The binder, an antibody Fv, covered a mostly helical surface on Enhancer of rudimentary homolog from Spirotrichea, along with an adjoining stretch of loop. Every structure and binding outcome here came from prediction, with nothing measured.

Target sequence: MSATASTHTVVLLQFTEDENSRTYLDFDSINDALDGICQIYEQKLKVVNQDAQAITYDLCDLINYLDSIRDLSCLTYNDIQKTYIPHGRDWVKSKIYMSLKKQAK

Starting design: VH: QVQLVQSGSELKKPGASVKVSCKASEYDFLLHAINWVKQAPGQGFEWMGWILPLNGKTTYAQGFTGRFVFSLDTSVSTAYLQISSLKAEDTATYYCANTSGGALFYWGQGTTVTVSS VL: DVVMTQTPPSLPVNPGEPASISCRSSQSVNDSDIFNVLHWYLQKPGQSPQLLIYKISNRASGVPDRFSGSGSGTDFTLKISWVEAEDVGVYFCSQRRGHSHTFGGGTKLEIK

The predicted pose of the binder on its target:
Amino acid sequence: MSATASTHTVVLLQFTEDENSRTYLDFDSINDALDGICQIYEQKLKVVNQDAQAITYDLCDLINYLDSIRDLSCLTYNDIQKTYIPHGRDWVKSKIYMSLKKQAK
Amino acid sequence: QVQLVQSGSELKKPGASVKVSCKASEYDFLLHAINWVKQAPGQGFEWMGWILPLNGKTTYAQGFTGRFVFSLDTSVSTAYLQISSLKAEDTATYYCANTSGGALFYWGQGTTVTVSS
Amino acid sequence: DVVMTQTPPSLPVNPGEPASISCRSSQSVNDSDIFNVLHWYLQKPGQSPQLLIYKISNRASGVPDRFSGSGSGTDFTLKISWVEAEDVGVYFCSQRRGHSHTFGGGTKLEIK
Repeated sequence: MSATASTHTVVLLQFTEDENSRTYLDFDSINDALDGICQIYEQKLKVVNQDAQAITYDLCDLINYLDSIRDLSCLTYNDIQKTYIPHGRDWVKSKIYMSLKKQAK
Repeated sequence: QVQLVQSGSELKKPGASVKVSCKASEYDFLLHAINWVKQAPGQGFEWMGWILPLNGKTTYAQGFTGRFVFSLDTSVSTAYLQISSLKAEDTATYYCANTSGGALFYWGQGTTVTVSS
Repeated sequence: DVVMTQTPPSLPVNPGEPASISCRSSQSVNDSDIFNVLHWYLQKPGQSPQLLIYKISNRASGVPDRFSGSGSGTDFTLKISWVEAEDVGVYFCSQRRGHSHTFGGGTKLEIK
């Protein structure tokens, strides 16, 4: 898998202490997975703000939200080893931070 | 240590404009929103809105959607509040503050704008 | 619109005695929701505000442990276990809802 090619990515979530809040999402690439995680935050933000024009957000607030999720991790497919590589919350936060900084250019 | 240093106090006539600066230091300027807060003499605080240094997008509180403009110069880690067509009710101390931990954590020293004929 | 009501508006206290400040919000606060939180600020005479307590009960860095926050729903309390001369100033509660911050009217703490 080249660094720019698609990488099947599974996001593992448990939103609260309630085990019924467990779920997973899968994506065709790491970037799509990062966008998907940001969209979870954006949907919650949209509900709270009720102003449809307020889909902007502070990066520090996004990071705080990700820390509030009980469990957050990713599995990225390595095509060479034919296996999934696990990544924790800090990896996810770092990748989202870097992705959003690039987009703001 | 984190600092937000604001420009000096201003005496203005009705109808004039003022531009208040807020220079940030000792933290990643792009990571934290810059908020503007108004404190009229002897009164409490009104959140005026914020600007996101990451992308320059702004949100204005109701009541601050007209004559008030937030802007940035990220090359010098500085935020600006411009108030046009000044009115007597604009007499206040204006604070910048950054968002950290969900709160207004670091505050500037305030800039007093006095509008009198 | 959020309305924050603080009581009392003025609080004269003897040094060494406890103090208690109440804050009521027209909109409920949910501790598990980082988009709807309550904070306390102190503005000492001639100074800019400083964060005192965030997310109901967490002391900001450098805040003495004689300050504590509590409450839930719409009713919140800031307590000072014993008042010192340096505690003089105006205390504000604030609710952050989404992006917006709303402040209480303030409580002026004075030494008798």

Numbering runs sequentially along each chain, without an antibody numbering scheme. Residues not labelled heavy-chain or light-chain belong to the target. Each mutant was built on and compared with the reference, the best design so far, initially the starting one.

For this binder, L to F at heavy-chain position 30 was predicted to help binding. In CDR-H1, leucine had only grazed target K101, whereas phenylalanine lay against it, a flat ring plausibly suiting lysine's long hydrocarbon stem. Light-chain H99 also gained contact with Y57. This mutant became the reference.

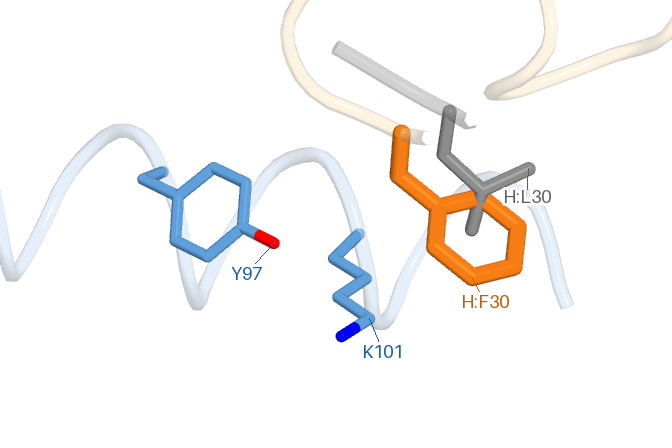
Heavy-chain L to F at position 30 near Y97 and K101, with the old side chain gray, the new orange and target residues blue. These views use one predicted model apiece and draw its polar contacts as dashes; the description keeps to bonds found in a majority of the models.

A to Y at heavy-chain position 33 produced far looser predicted binding, with no reliable pose. The CDR-H1 alanine had sat against target D58 and hydrogen-bonded to it through its backbone. So close an approach probably left no room for a ring.

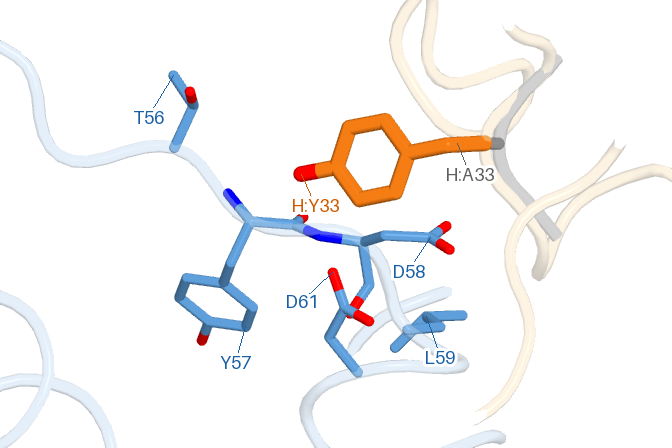
Heavy-chain A to Y at position 33, laid onto the earlier pose, near Y57, D58 and L59.

With G to D at heavy-chain position 101, the binder was expected to bind far less tightly. The CDR-H3 glycine had only brushed C60 and N64, and the mutant could not be placed confidently. Such faint contacts did not explain the loss.

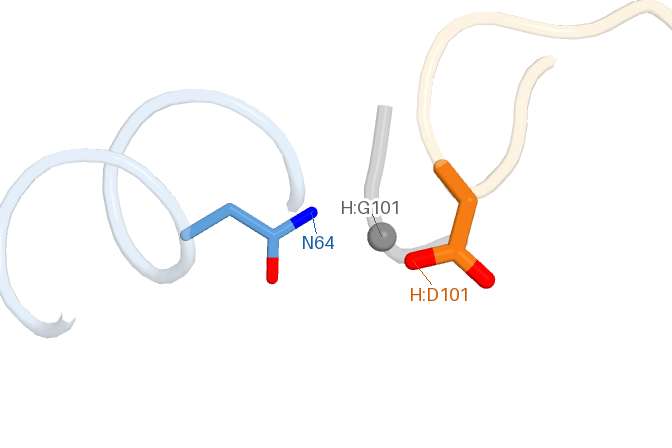
Heavy-chain G to D at position 101 near N64.

According to the prediction, D to L at heavy-chain position 28 made the binder much worse at holding the target. This CDR-H1 aspartate had hydrogen-bonded to Y97, which a leucine side chain cannot do. Losing that bond may explain why no dependable pose emerged.

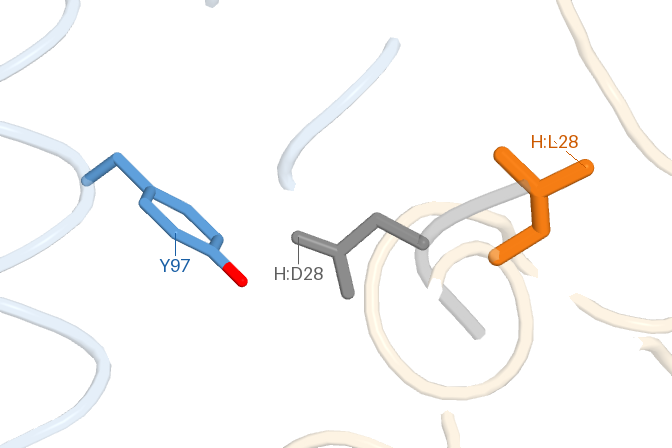
Heavy-chain D to L at position 28, laid onto the earlier pose, near Y97.

Together, L to R at heavy-chain position 52 and S to P at heavy-chain position 100 severely hindered predicted binding. The CDR-H2 leucine had rested on Y57 and D58, while the CDR-H3 serine had skimmed C60. The pose became uncertain; arginine's bulk or proline's rigidity could have been responsible.

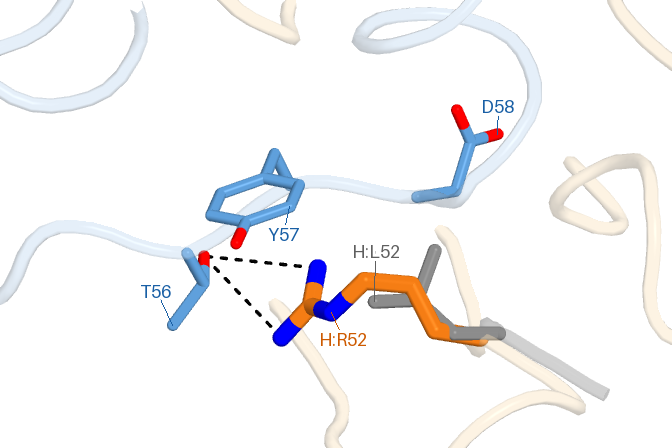
Heavy-chain L to R at position 52 near T56, Y57 and D58.

Pairing L to V at heavy-chain position 54 with G to E at heavy-chain position 101 produced roughly equivalent predicted binding. In CDR-H2, leucine had touched L59, K101 and A104; valine touched L59 and L100. Glutamate only brushed N64. Heavy-chain F30 gained L59 and Y97, perhaps offsetting lost light-chain contacts. The reference stayed, and negative charge alone now seemed a poor explanation for the earlier aspartate result.

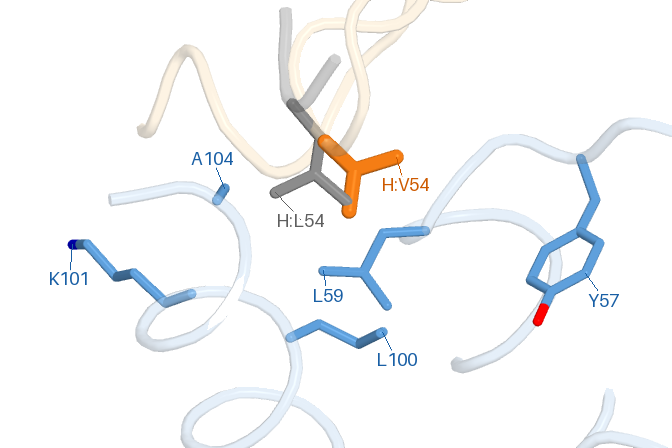
Heavy-chain L to V at position 54 near L59, L100, K101 and A104.

With A to H at heavy-chain position 33, the binder was expected to bind far less tightly. Alanine's close fit against D58 gave way to an unreliable pose. As with tyrosine, a ring was probably too large here.

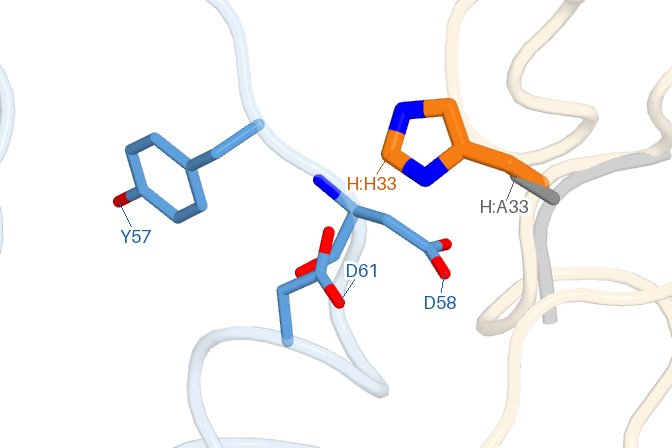
Heavy-chain A to H at position 33, laid onto the earlier pose, near Y57, D58 and D61.

In the prediction, F to L at light-chain position 35 left the binder about as good at holding the target. The CDR-L1 phenylalanine had spanned Y41, K44, L45 and V48, whereas leucine reached only L45. A new salt bridge from light-chain D33 to K44 may have compensated. The reference kept phenylalanine.

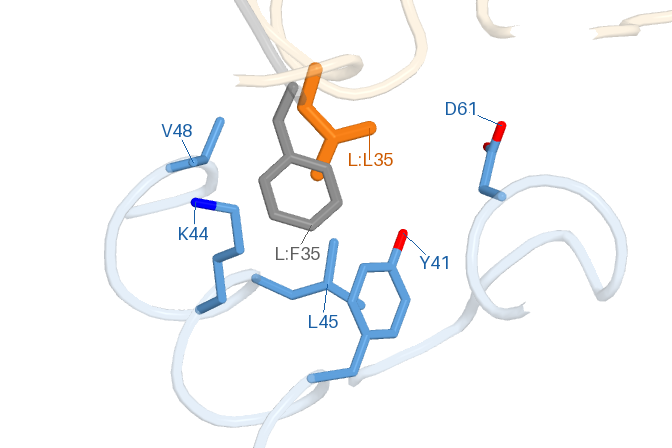
Light-chain F to L at position 35 near Y41, K44, L45 and V48.

For this binder, L to Y at heavy-chain position 52 greatly hindered predicted binding and left no trustworthy pose. Leucine had fitted against Y57 and D58. Tyrosine, like the arginine tried earlier, is longer and more polar, and may not have fitted against that loop.

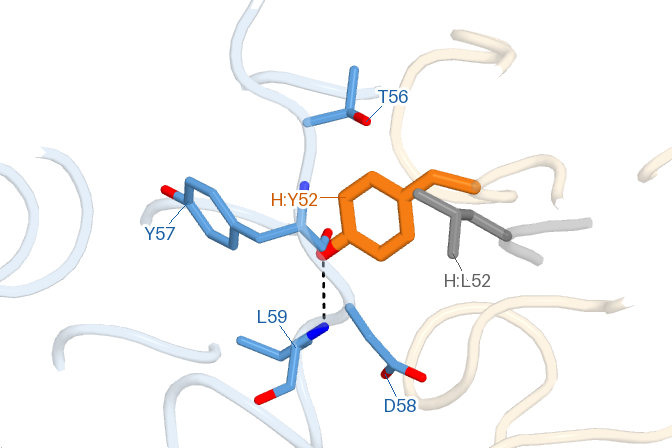
Heavy-chain L to Y at position 52 near T56, Y57, D58 and L59.

Combining F to L at heavy-chain position 30 with L to A at heavy-chain position 54 produced much looser predicted binding, without a confident placement. Both original side chains had touched K101, and the leucine also L59 and A104. Shrinking both probably removed too much nonpolar surface, though their shares could not be separated.

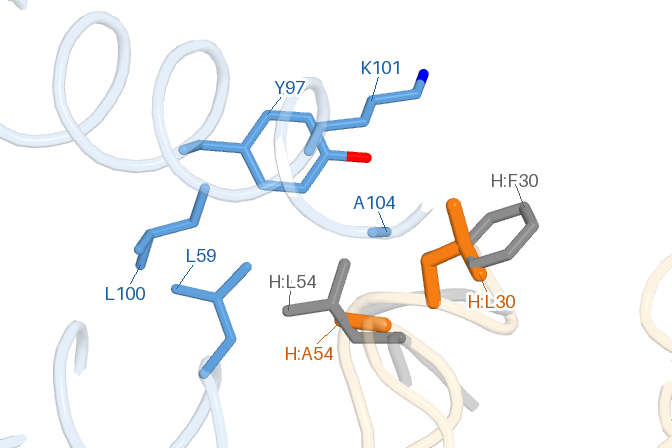
Heavy-chain F to L at position 30 and L to A at position 54 near L59, K101 and A104.

With G to I at light-chain position 98, the binder was expected to bind far more tightly. In CDR-L3, glycine had scarcely reached V48, while isoleucine settled against V48 and N49, plausibly burying exposed nonpolar surface. Light-chain I34 gained Y41, although light-chain H99 lost its hydrogen bond to the T56 backbone. This mutant became the reference.

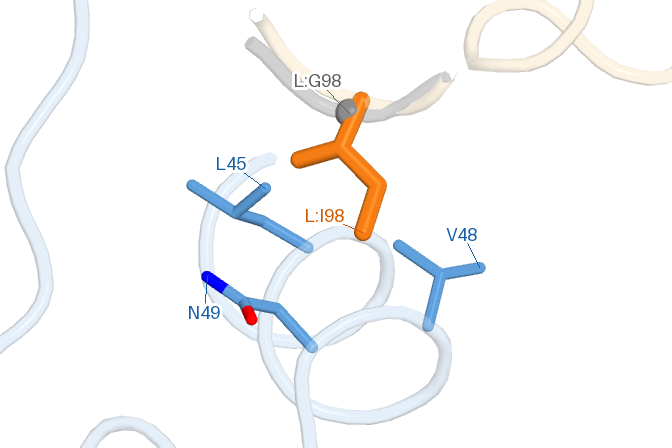
Light-chain G to I at position 98 near L45, V48 and N49.

According to the prediction, L to I at heavy-chain position 54 made the binder much worse at holding the target. Contacts shifted from K101 and A104 to L59, L100 and K101, and light-chain H99 lost L45. These shifts did not clearly explain so large a drop, especially as similarly branched valine had been tolerated in a double mutant.

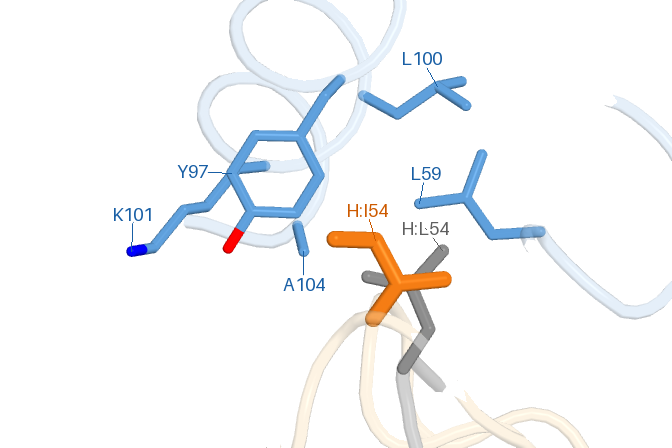
Heavy-chain L to I at position 54 near L59, L100, K101 and A104.

Together, L to S at heavy-chain position 31 and G to F at heavy-chain position 101 helped predicted binding. In CDR-H1, serine gave up leucine's packing against C60 but kept the L59 contact and the backbone-to-backbone hydrogen bond with C60. Phenylalanine only grazed N64, and heavy-chain T99 newly met C60. Neither swap could be credited alone, and both entered the reference.

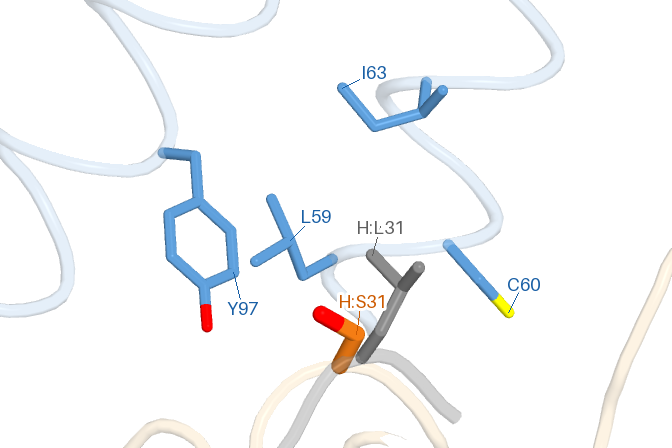
Heavy-chain L to S at position 31 near L59, C60, I63 and Y97.

W to P at heavy-chain position 50 produced far looser predicted binding. The CDR-H2 tryptophan had lain against D58, while proline made no lasting target contact. Contacts with C60, Y41 and L45 also disappeared elsewhere, suggesting that the large ring had supported the wider interface or that proline distorted the backbone.

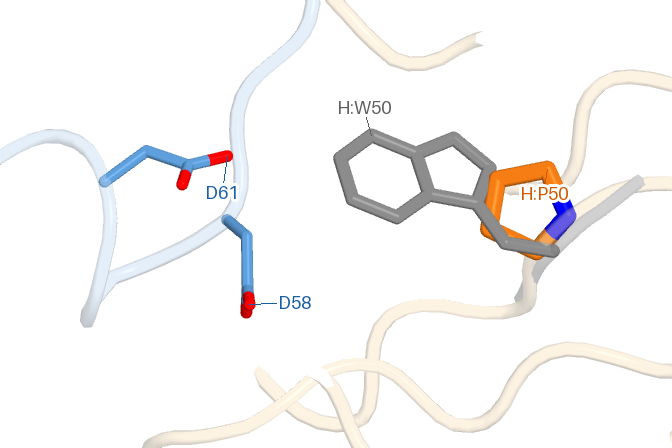
Heavy-chain W to P at position 50 near D58 and D61.

With I to L at light-chain position 34, the binder was expected to bind about as tightly. In CDR-L1, isoleucine had touched Y41 and Y65, and leucine retained only Y65, so the Y41 contact seemed dispensable. The reference kept isoleucine.

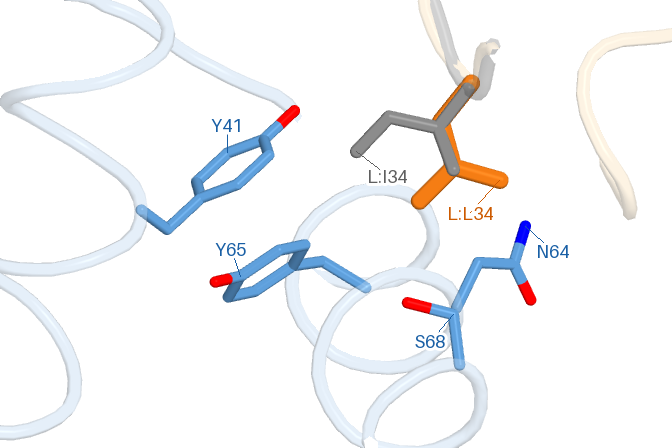
Light-chain I to L at position 34 near Y41, N64, Y65 and S68.

In the prediction, N to S at heavy-chain position 55 made the binder worse at holding the target. The CDR-H2 asparagine had only skimmed T56, and serine made no consistent contact. The effect may have been indirect, since heavy-chain F30 lost L59 and Y97, and heavy-chain L54 moved from L100 to A104.

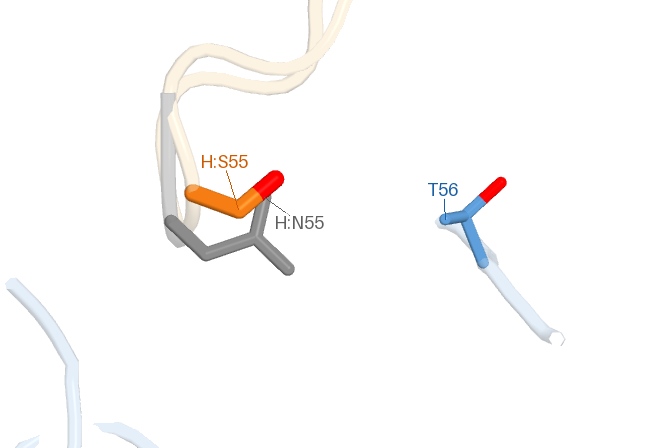
Heavy-chain N to S at position 55 near T56.

For this binder, D to Y at heavy-chain position 28 strongly hindered predicted binding. Aspartate had touched and hydrogen-bonded to Y97; tyrosine did both with K101 instead, and heavy-chain F30 lost L59, Y97 and K101. Taken with the leucine mutant, this suggested that the bond to Y97 helped position CDR-H1.

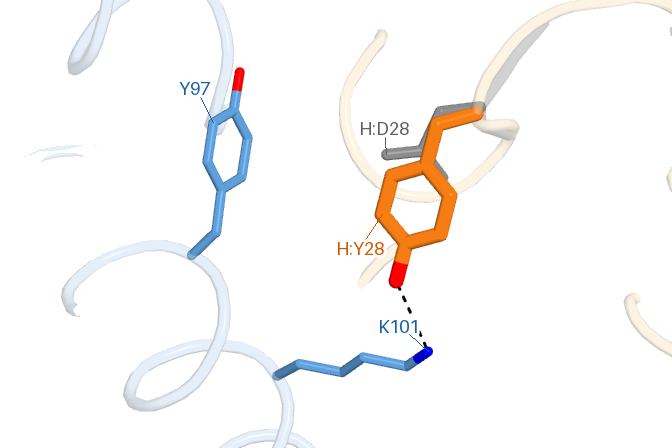
Heavy-chain D to Y at position 28 near Y97 and K101.

I to R at light-chain position 98 produced much looser predicted binding. Arginine hydrogen-bonded to the V48 backbone but lost isoleucine's packing against V48 and N49, while light-chain contacts with Y41 and L45 also vanished. One polar bond apparently could not replace a nonpolar fit.

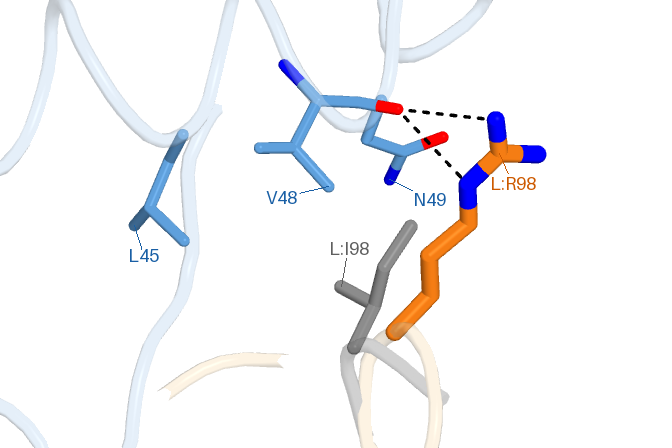
Light-chain I to R at position 98 near L45, V48 and N49.

The best design carried heavy-chain F30, S31 and F101 with light-chain I98. It had a confidently modelled interface and was predicted to bind far better than the start.

Final design: VH: QVQLVQSGSELKKPGASVKVSCKASEYDFFSHAINWVKQAPGQGFEWMGWILPLNGKTTYAQGFTGRFVFSLDTSVSTAYLQISSLKAEDTATYYCANTSFGALFYWGQGTTVTVSS VL: DVVMTQTPPSLPVNPGEPASISCRSSQSVNDSDIFNVLHWYLQKPGQSPQLLIYKISNRASGVPDRFSGSGSGTDFTLKISWVEAEDVGVYFCSQRRIHSHTFGGGTKLEIK

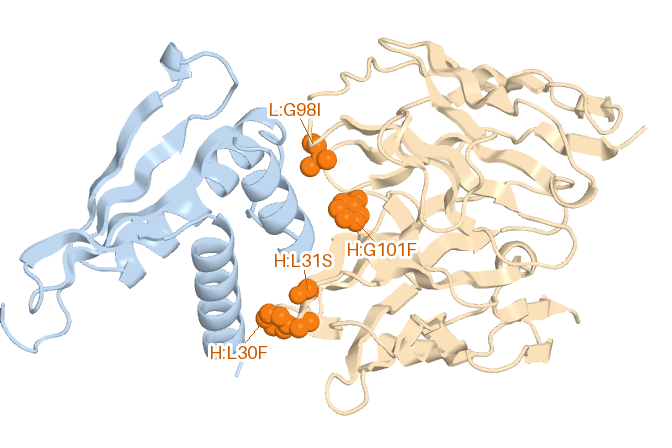
The final complex, with the target pale blue, the binder pale orange and side chains differing from the start as orange spheres.

The predictions favored nonpolar side chains on two helical patches of the target: isoleucine at light-chain 98 against V48 and N49, and phenylalanine at heavy-chain 30 against L59, Y97, L100, K101 and A104. Around D58 they favored the original heavy-chain A33, W50 and L52, and at Y97 the hydrogen-bonding heavy-chain D28. The backbone bond from heavy-chain 31 to C60 and the light-chain R96 salt bridge to D61 persisted, though neither was tested by removal. Light-chain 34 and 35 each tolerated leucine.

The predictions argued against rings at heavy-chain 33, tyrosine at 52, proline at 50, and leucine or tyrosine at 28, as well as arginine at light-chain 98. Heavy-chain L54 and N55 were best left alone, and heavy-chain 101 followed no simple rule of size or charge.